# Substitutions in an antibody Fv against a bacterial Rieske domain

The target was the Rieske domain of N,N-dimethyl phenylurea N-demethylase subunit alpha, from Sphingobium sp.

Target sequence: WVFVAHETEIPKSGDFVLRKVGLDQVIVTRSAGGAINVLLNHCRHRGTEVCHEDSGNTTHFKCPYHGWIYKNDGDFVGAPAMREAYGGRLDSKKNGLLRAPQVESYHGFIFT

Starting Fv, each chain numbered sequentially: VH: QVQLVQSGAEVKKPGASVKVSCKAFGYTFTNYVIHWVRQAPGQGLEWVGWILFGQDLIRYAQKFQGRVTMTRDTSISTAYMELSRLRSDDTAVYYCARFDLSQLPPIDSWGQGTMVTVSS VL: DIQMTQSPSSVSASVGDRVTIACQASQYISTKLNWYQQRPGKAPQLLIYKASNRASGVPSRFSGSGSGTDFTLTINSLQPEDFATYYCQQGESYNSTFGGGTKLEIK

Backbone model:
Amino acid sequence: WVFVAHETEIPKSGDFVLRKVGLDQVIVTRSAGGAINVLLNHCRHRGTEVCHEDSGNTTHFKCPYHGWIYKNDGDFVGAPAMREAYGGRLDSKKNGLLRAPQVESYHGFIFT
Amino acid sequence: QVQLVQSGAEVKKPGASVKVSCKAFGYTFTNYVIHWVRQAPGQGLEWVGWILFGQDLIRYAQKFQGRVTMTRDTSISTAYMELSRLRSDDTAVYYCARFDLSQLPPIDSWGQGTMVTVSS
Amino acid sequence: DIQMTQSPSSVSASVGDRVTIACQASQYISTKLNWYQQRPGKAPQLLIYKASNRASGVPSRFSGSGSGTDFTLTINSLQPEDFATYYCQQGESYNSTFGGGTKLEIK
Repeated sequence: WVFVAHETEIPKSGDFVLRKVGLDQVIVTRSAGGAINVLLNHCRHRGTEVCHEDSGNTTHFKCPYHGWIYKNDGDFVGAPAMREAYGGRLDSKKNGLLRAPQVESYHGFIFT
Repeated sequence: QVQLVQSGAEVKKPGASVKVSCKAFGYTFTNYVIHWVRQAPGQGLEWVGWILFGQDLIRYAQKFQGRVTMTRDTSISTAYMELSRLRSDDTAVYYCARFDLSQLPPIDSWGQGTMVTVSS
Repeated sequence: DIQMTQSPSSVSASVGDRVTIACQASQYISTKLNWYQQRPGKAPQLLIYKASNRASGVPSRFSGSGSGTDFTLTINSLQPEDFATYYCQQGESYNSTFGGGTKLEIK
């Protein structure tokens, strides 16, 4: 288990902070409904970073290469060129940002 | 194993302030939390607040907001709790306790306690 | 704030007895409950964390159970050194709140 953030750093829906876990960079988000997510900062298309700010508030992250868009809970939303390149049928559940397999909190301290 | 050593007993008058120190010995790193918990004579445990050594994060119990200040000096592994505008009902033993964020669950170590007596 | 209610407030028992102490949270806290032992004149010590896990060095006669809002601490085969006050503490919110305590007196 590794400490990544405190819940009071992300008090509102859409809040996020950027943290390192080993060599990987993760986005710790509070999404709609108050859920806490720990997402790999790595686009599923080309592996580039989708978040470039240390903290902020957003409902979506956009990859700078081909404009792949993800919700702040990690789900894939869409891409500008979904038509011919991908057959227009990318599975939103299978193309989301990678989530930490386990996330726990303890006195508001978030661990992954 | 970490040992926490607190400053000595204090006798104060109403309206004064008190500053209690808590020094860690044995193992030092920047990713731990110091909790402050008090216990009035014959009473249960009451959380006062915590301070995170690795970041500028501090949280106080609502009851103490505006009267308590928690600080730290990482160079000497020491945390401080200052309580101002003391009242007689602030008479208690004040404990520091350390949570090690490098582990889940955090390891829990307690200081020996500091008696603060507030009397006119 | 999450309120923690302990029962009973005190209990008398003999060496070798089995004792059960209850703790109830005002809100759902999953398994995020700690138990502390405080001997007279000493600082509290962690006994059980996450409802059922014994801290390092805690004898196996101590066990914890429960989830959600209802939790218990059980001491099997009570020993003379178990004379102490026991506190539960919720680990869900950053406002760390304790139960009122249960004083265990050995006959």

All structures and outcomes here were predicted by a model rather than measured in an experiment.

## Round 1: heavy V33Y + light N34W + light G91Y + light S96Q

Heavy V33 rested against target F109. Light N34 hydrogen-bonded to target Y106, while light S96 and the backbone of light G91 bonded to target H107.

Predicted binding was reduced, and the Fv could not be placed reliably. Every replacement was larger, so crowding was plausible, though no single substitution could be blamed.

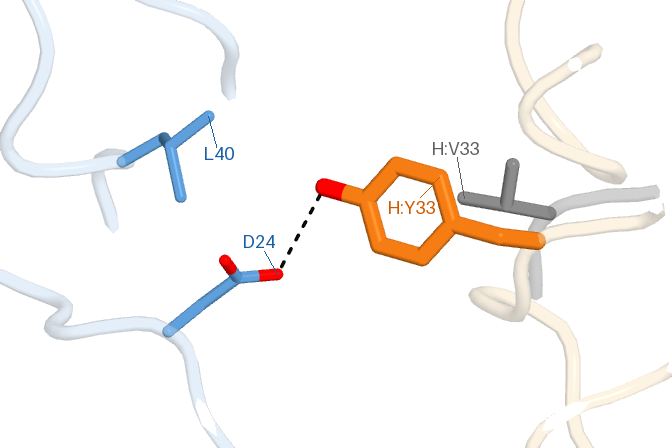
Heavy V33Y near target D24 and L40, with the old binder overlaid on the new pose (old side chain gray, new orange, target blue). The close-ups each come from a single predicted structure, whose polar contacts are dashed; the text goes by what most predictions agree on, which may be fewer bonds.

## Round 2: heavy D56G + light S96G

Heavy D56, in CDR-H2, had no lasting target contact, and light S96, in CDR-L3, hydrogen-bonded to target H107.

The pair gave a slight predicted gain and entered the parent sequence. Heavy G56 stayed off the target, and light G96 only grazed target H107. These contacts did not explain the gain, though glycine may have relaxed either loop.

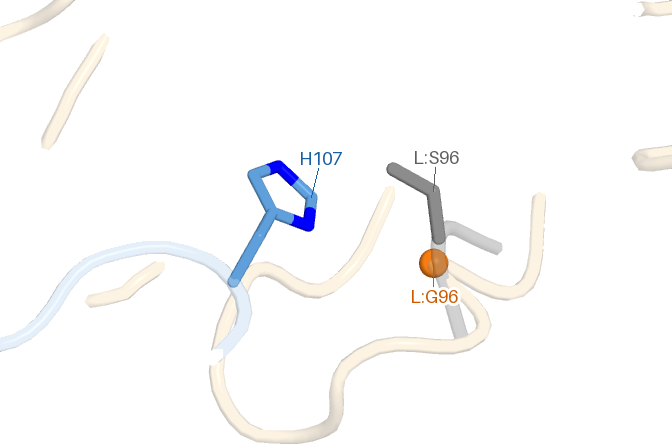
Light S96G beside target H107.

## Round 3: light G91S

Light G91 shared a backbone-to-backbone hydrogen bond with target H107.

The result was a predicted loss, with no dependable binding geometry. Serine can make the same backbone bond, so its side chain may have lacked room in this parent sequence.

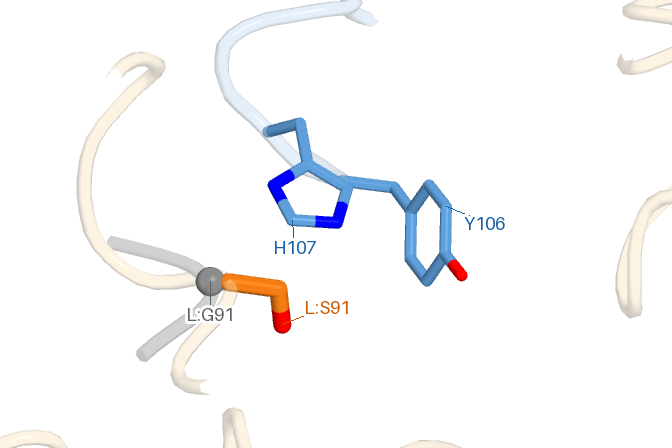
Light G91S with target Y106 and H107.

## Round 4: heavy I58R + heavy L104P

Heavy I58 made no consistent contact, whereas heavy L104, in CDR-H3, lay against target W1, E104, Y106 and F111.

Predicted binding was unchanged, and the parent sequence stayed. Proline kept only target W1 and F111, but heavy F99 reached target Y106, and heavy L101 gained a backbone bond to target F3. Such shifts may have offset contacts lost here and in CDR-H2.

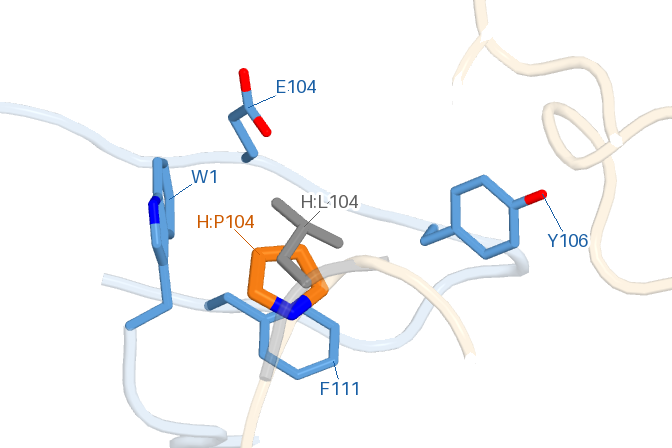
Heavy L104P with target W1, E104, Y106 and F111.

## Round 5: heavy S102N + heavy L104P + light E92Y + light Y94D

Heavy S102 grazed target W1, at the patch covered by heavy L104. Light E92 brushed target G108, and light Y94 packed against target H6 and T8.

This set brought a predicted loss and no convincing complex. Since the proline had been tolerated in round 4, suspicion fell on the others, particularly the exchange of a packing ring for a short, charged aspartate.

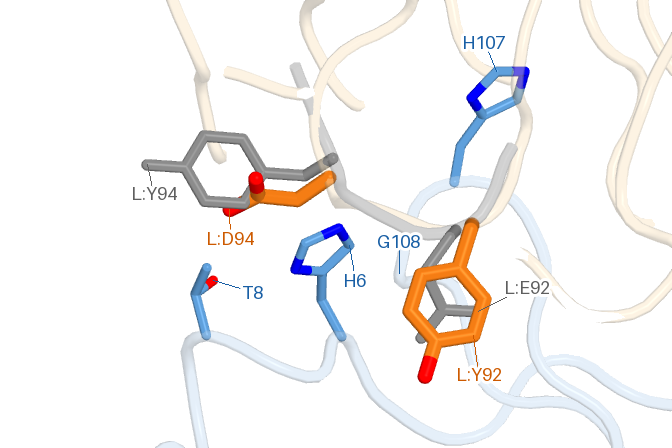
Light Y94D + light E92Y with target H6, T8, H107 and G108.

## Round 6: heavy T28N + heavy Q55I + heavy L104P + light S93G

Heavy T28 had no stable contact, heavy Q55 skimmed target F3, E9 and R19, and light S93 skimmed target H107. Heavy L104 still covered target W1, E104, Y106 and F111.

Predicted binding held level, and nothing was adopted. Proline packed only against target W1, and the other replacements made marginal contact at most. A new hydrogen bond from light Y94 to target E7 may have helped balance heavy R59 leaving target T8.

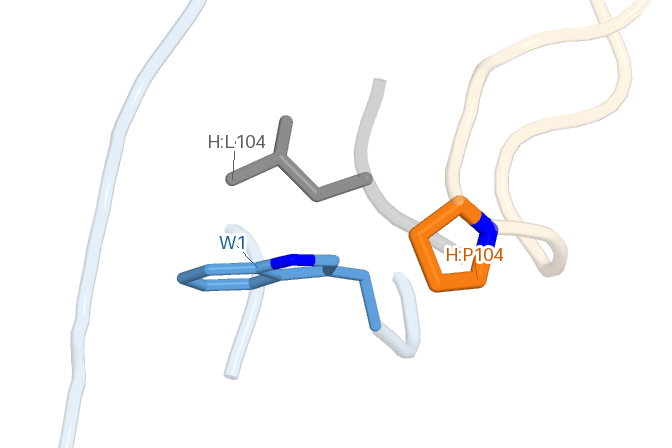
Heavy L104P near target W1, with the old binder overlaid on the new pose.

## Round 7: heavy W50F + heavy L104Q + heavy P106I + light K32F

Heavy W50 lay against target H6 and F109, heavy L104 covered its largely aromatic patch, and heavy P106 touched target Y106. Light K32 hydrogen-bonded to target S105.

Predicted binding was reduced, and the docking became uncertain. A smaller ring, a polar group among aromatics, a reshaped CDR-H3 or a missing hydrogen-bond donor could each have contributed.

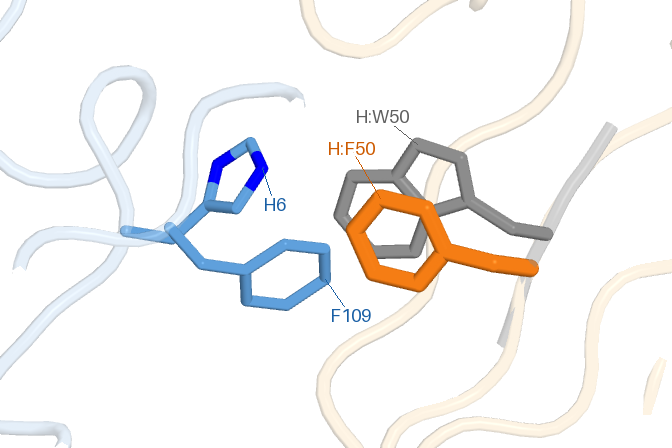
Heavy W50F with target H6 and F109.

## Round 8: heavy P106S

Heavy P106, in CDR-H3, packed against target Y106.

Serine produced a predicted gain and joined the parent sequence. It made no steady contact itself, but heavy F99 now met target Y106, heavy L52 reached target F109, and light Y94 bonded to target E7, while heavy R59 released target T8. Removing the rigid proline probably let the surrounding loops settle more favorably.

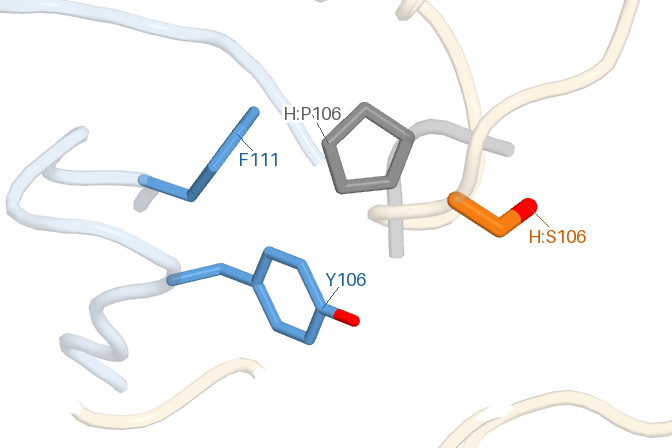
Heavy P106S with target Y106 and F111.

## Round 9: light Y94K

Light Y94 spread across target H6, E7, T8 and G108, hydrogen-bonding to E7.

Lysine caused a predicted loss. It retained only target H6 and T8, and neighboring light N95 lost its backbone bond to target H107. A flexible cation apparently could not replace the broad ring, even near a glutamate.

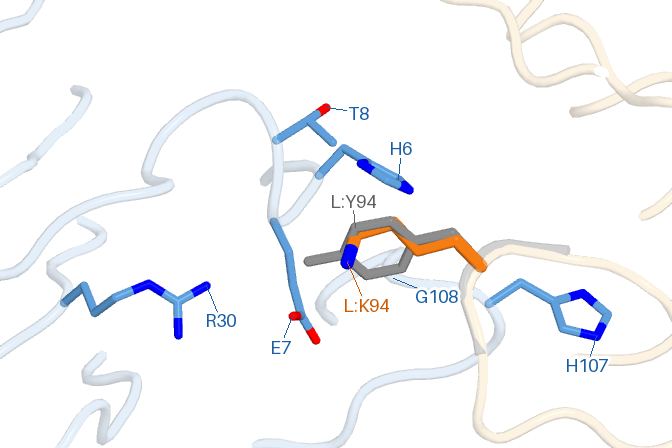
Light Y94K with target H6, E7, T8, H107 and G108.

## Round 10: light G91S

Light G91 still held target H107 backbone to backbone.

This time predicted binding was unchanged, and glycine stayed. Serine kept the bond and packed against target Y106 and H107, although heavy-chain contacts with target F3, E9 and F109 were lost. Only heavy P106S separated this variant from that of round 3, suggesting that it had made room for the light-chain serine.

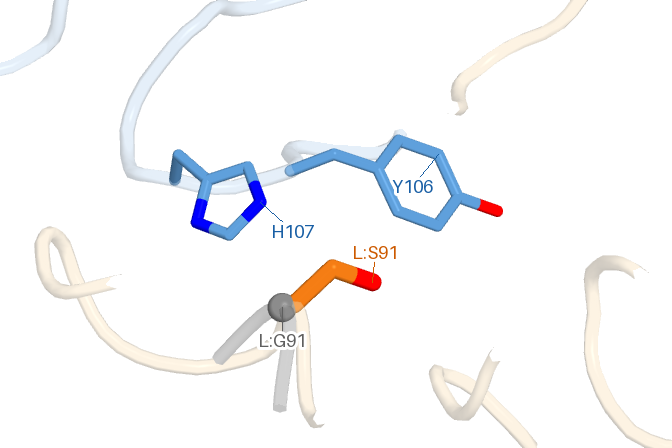
Light G91S beside target Y106 and H107.

## Round 11: heavy L52F + light N95Q

Heavy L52 touched target F3 and F109, and the backbone of light N95 bonded to target H107.

There was no clear predicted gain or loss, so the parent sequence stood. Both replacements preserved those contacts. Any benefit from a ring among aromatics may have been cancelled elsewhere, as light K50 lost its salt bridge to target E104.

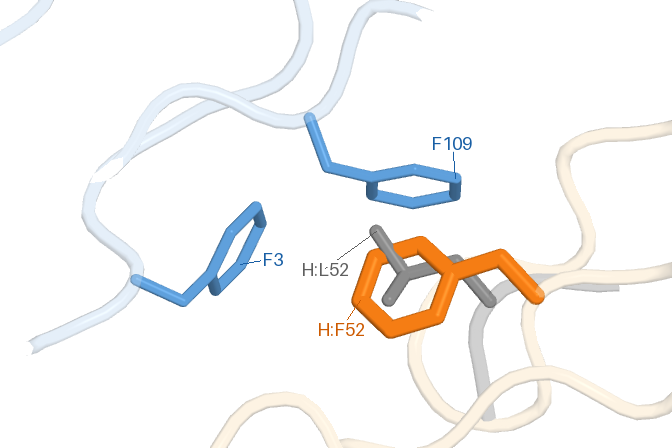
Heavy L52F with target F3 and F109.

## Round 12: heavy S102Y + light Y94N

Heavy S102 only brushed target W1, while light Y94 covered target H6, E7, T8 and G108.

Predicted binding was slightly reduced. Heavy Y102 remained peripheral, and light N94 hydrogen-bonded to the backbone of target G108 but lost the ring's packing. That trade was the likelier cause, given round 9.

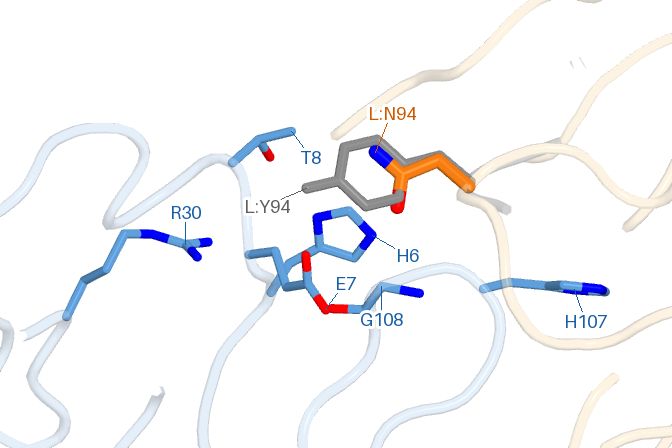
Light Y94N with target H6, E7, T8, H107 and G108.

## Round 13: heavy N31L + heavy L52F + light G91S + light N95Q

Heavy N31 grazed target F3, and heavy L52 lay against target F3 and F109. Light G91 and N95 made backbone bonds to target H107.

The combination gave a large predicted gain and became the parent sequence. Those contacts persisted, light S91 added packing against target Y106 and H107, and heavy H35 and F99 closed around that histidine, though light N34 lost its bond to target Y106.

Tighter enclosure may have helped, but it had also appeared in round 10 without benefit. Heavy N31L, the only untried substitution, still scarcely reached target F3 and was never tested alone. The gain therefore belonged to the set, and the contacts did not fully explain it.

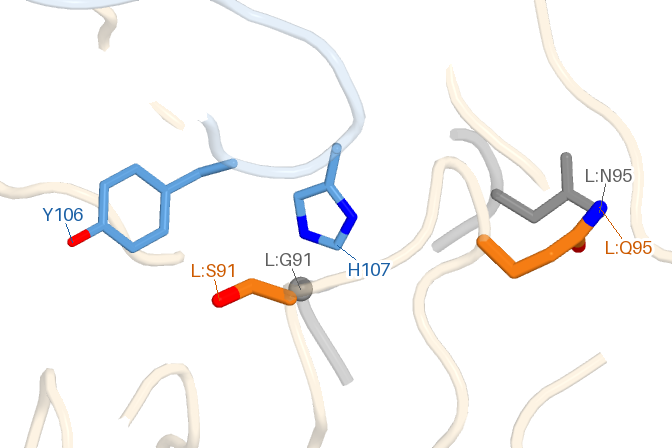
Light G91S + light N95Q with target Y106 and H107.

## Round 14: heavy W50F + light Y94L

Heavy W50 bridged target H6, H107 and F109, and light Y94 spanned target H6, E7, T8 and G108.

A large predicted loss followed. Heavy F50 reached only target F109. Light L94 kept target H6 and picked up H107, while heavy F99 left target Y106 and H107. Shrinking both aromatics probably loosened the fit around this target loop.

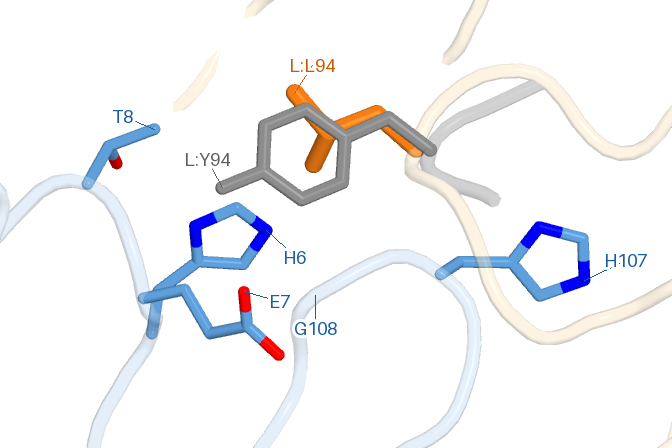
Light Y94L with target H6, E7, T8, H107 and G108.

## Round 15: heavy Q55R + heavy L101A + light K32I + light Q89D

Heavy L101 nestled against target F3, F109 and F111. Light K32 bonded to the backbone of target S105 and leaned on Y106. Heavy Q55 skimmed target E9 and R19, and light Q89 skimmed target H107.

Predicted binding was greatly reduced, leaving no trustworthy pose. Truncating the leucine plausibly uncovered the phenylalanine cluster, but losing the lysine's bond or burying an aspartate could also have mattered.

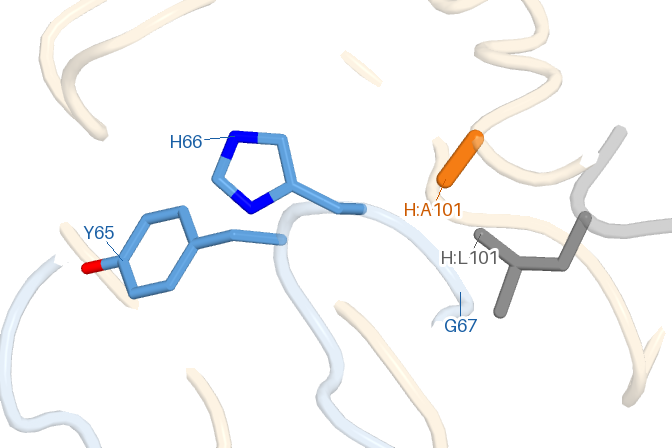
Heavy L101A near target Y65, H66 and G67, with the old binder overlaid on the new pose.

## Round 16: light Q95D

Light Q95 hydrogen-bonded to target H107 through its backbone.

Predicted binding was essentially unchanged, and glutamine was retained. Aspartate made the same bond, presumably because that contact did not depend on the side chain.

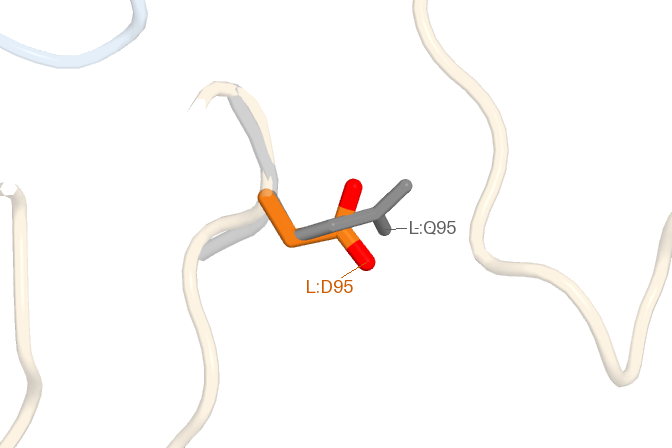
Light Q95D, with no target residue close enough to be drawn.

## The final design and what the predictions favor

The best design came from round 13: VH: QVQLVQSGAEVKKPGASVKVSCKAFGYTFTLYVIHWVRQAPGQGLEWVGWIFFGQGLIRYAQKFQGRVTMTRDTSISTAYMELSRLRSDDTAVYYCARFDLSQLPSIDSWGQGTMVTVSS VL: DIQMTQSPSSVSASVGDRVTIACQASQYISTKLNWYQQRPGKAPQLLIYKASNRASGVPSRFSGSGSGTDFTLTINSLQPEDFATYYCQQSESYQGTFGGGTKLEIK

It carried heavy N31L + L52F + D56G + P106S and light G91S + N95Q + S96G. Predicted binding was greatly improved over the start, with moderate confidence in the modelled interface.

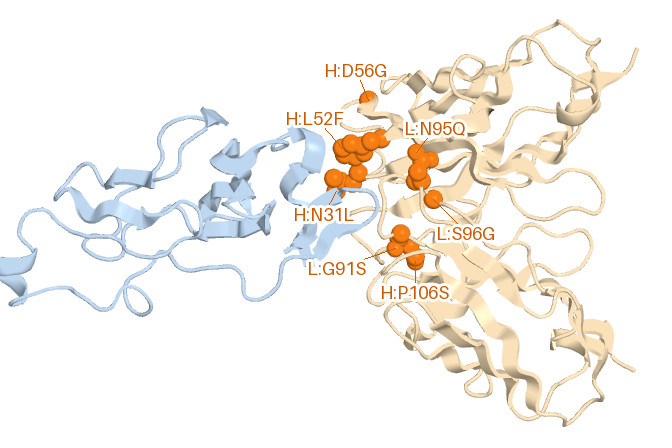
The final complex, with the target pale blue, the binder pale orange and side chains that differ from the start as orange spheres.

The predictions favor a binder that encloses target Y106 and H107. Light S91, S93 and Q95 supplied backbone hydrogen bonds to the histidine, and heavy H35, W50 and F99 packed around it. Light position 95 accepted several polar residues, whereas serine at light 91 was tolerated only after heavy P106 became serine.

They also favor hydrophobic cover for target F3, F109 and F111, provided chiefly by heavy F52 and L101, and a broad tyrosine at light 94 across target H6, E7, T8 and G108.

The clearest thing to avoid is replacing light Y94 with a nonaromatic residue, since every variant that did so showed a predicted loss. Shrinking heavy W50 or L101, making light K32 hydrophobic and adding bulky residues around target H107 also look unfavorable, although those were tested only in combinations.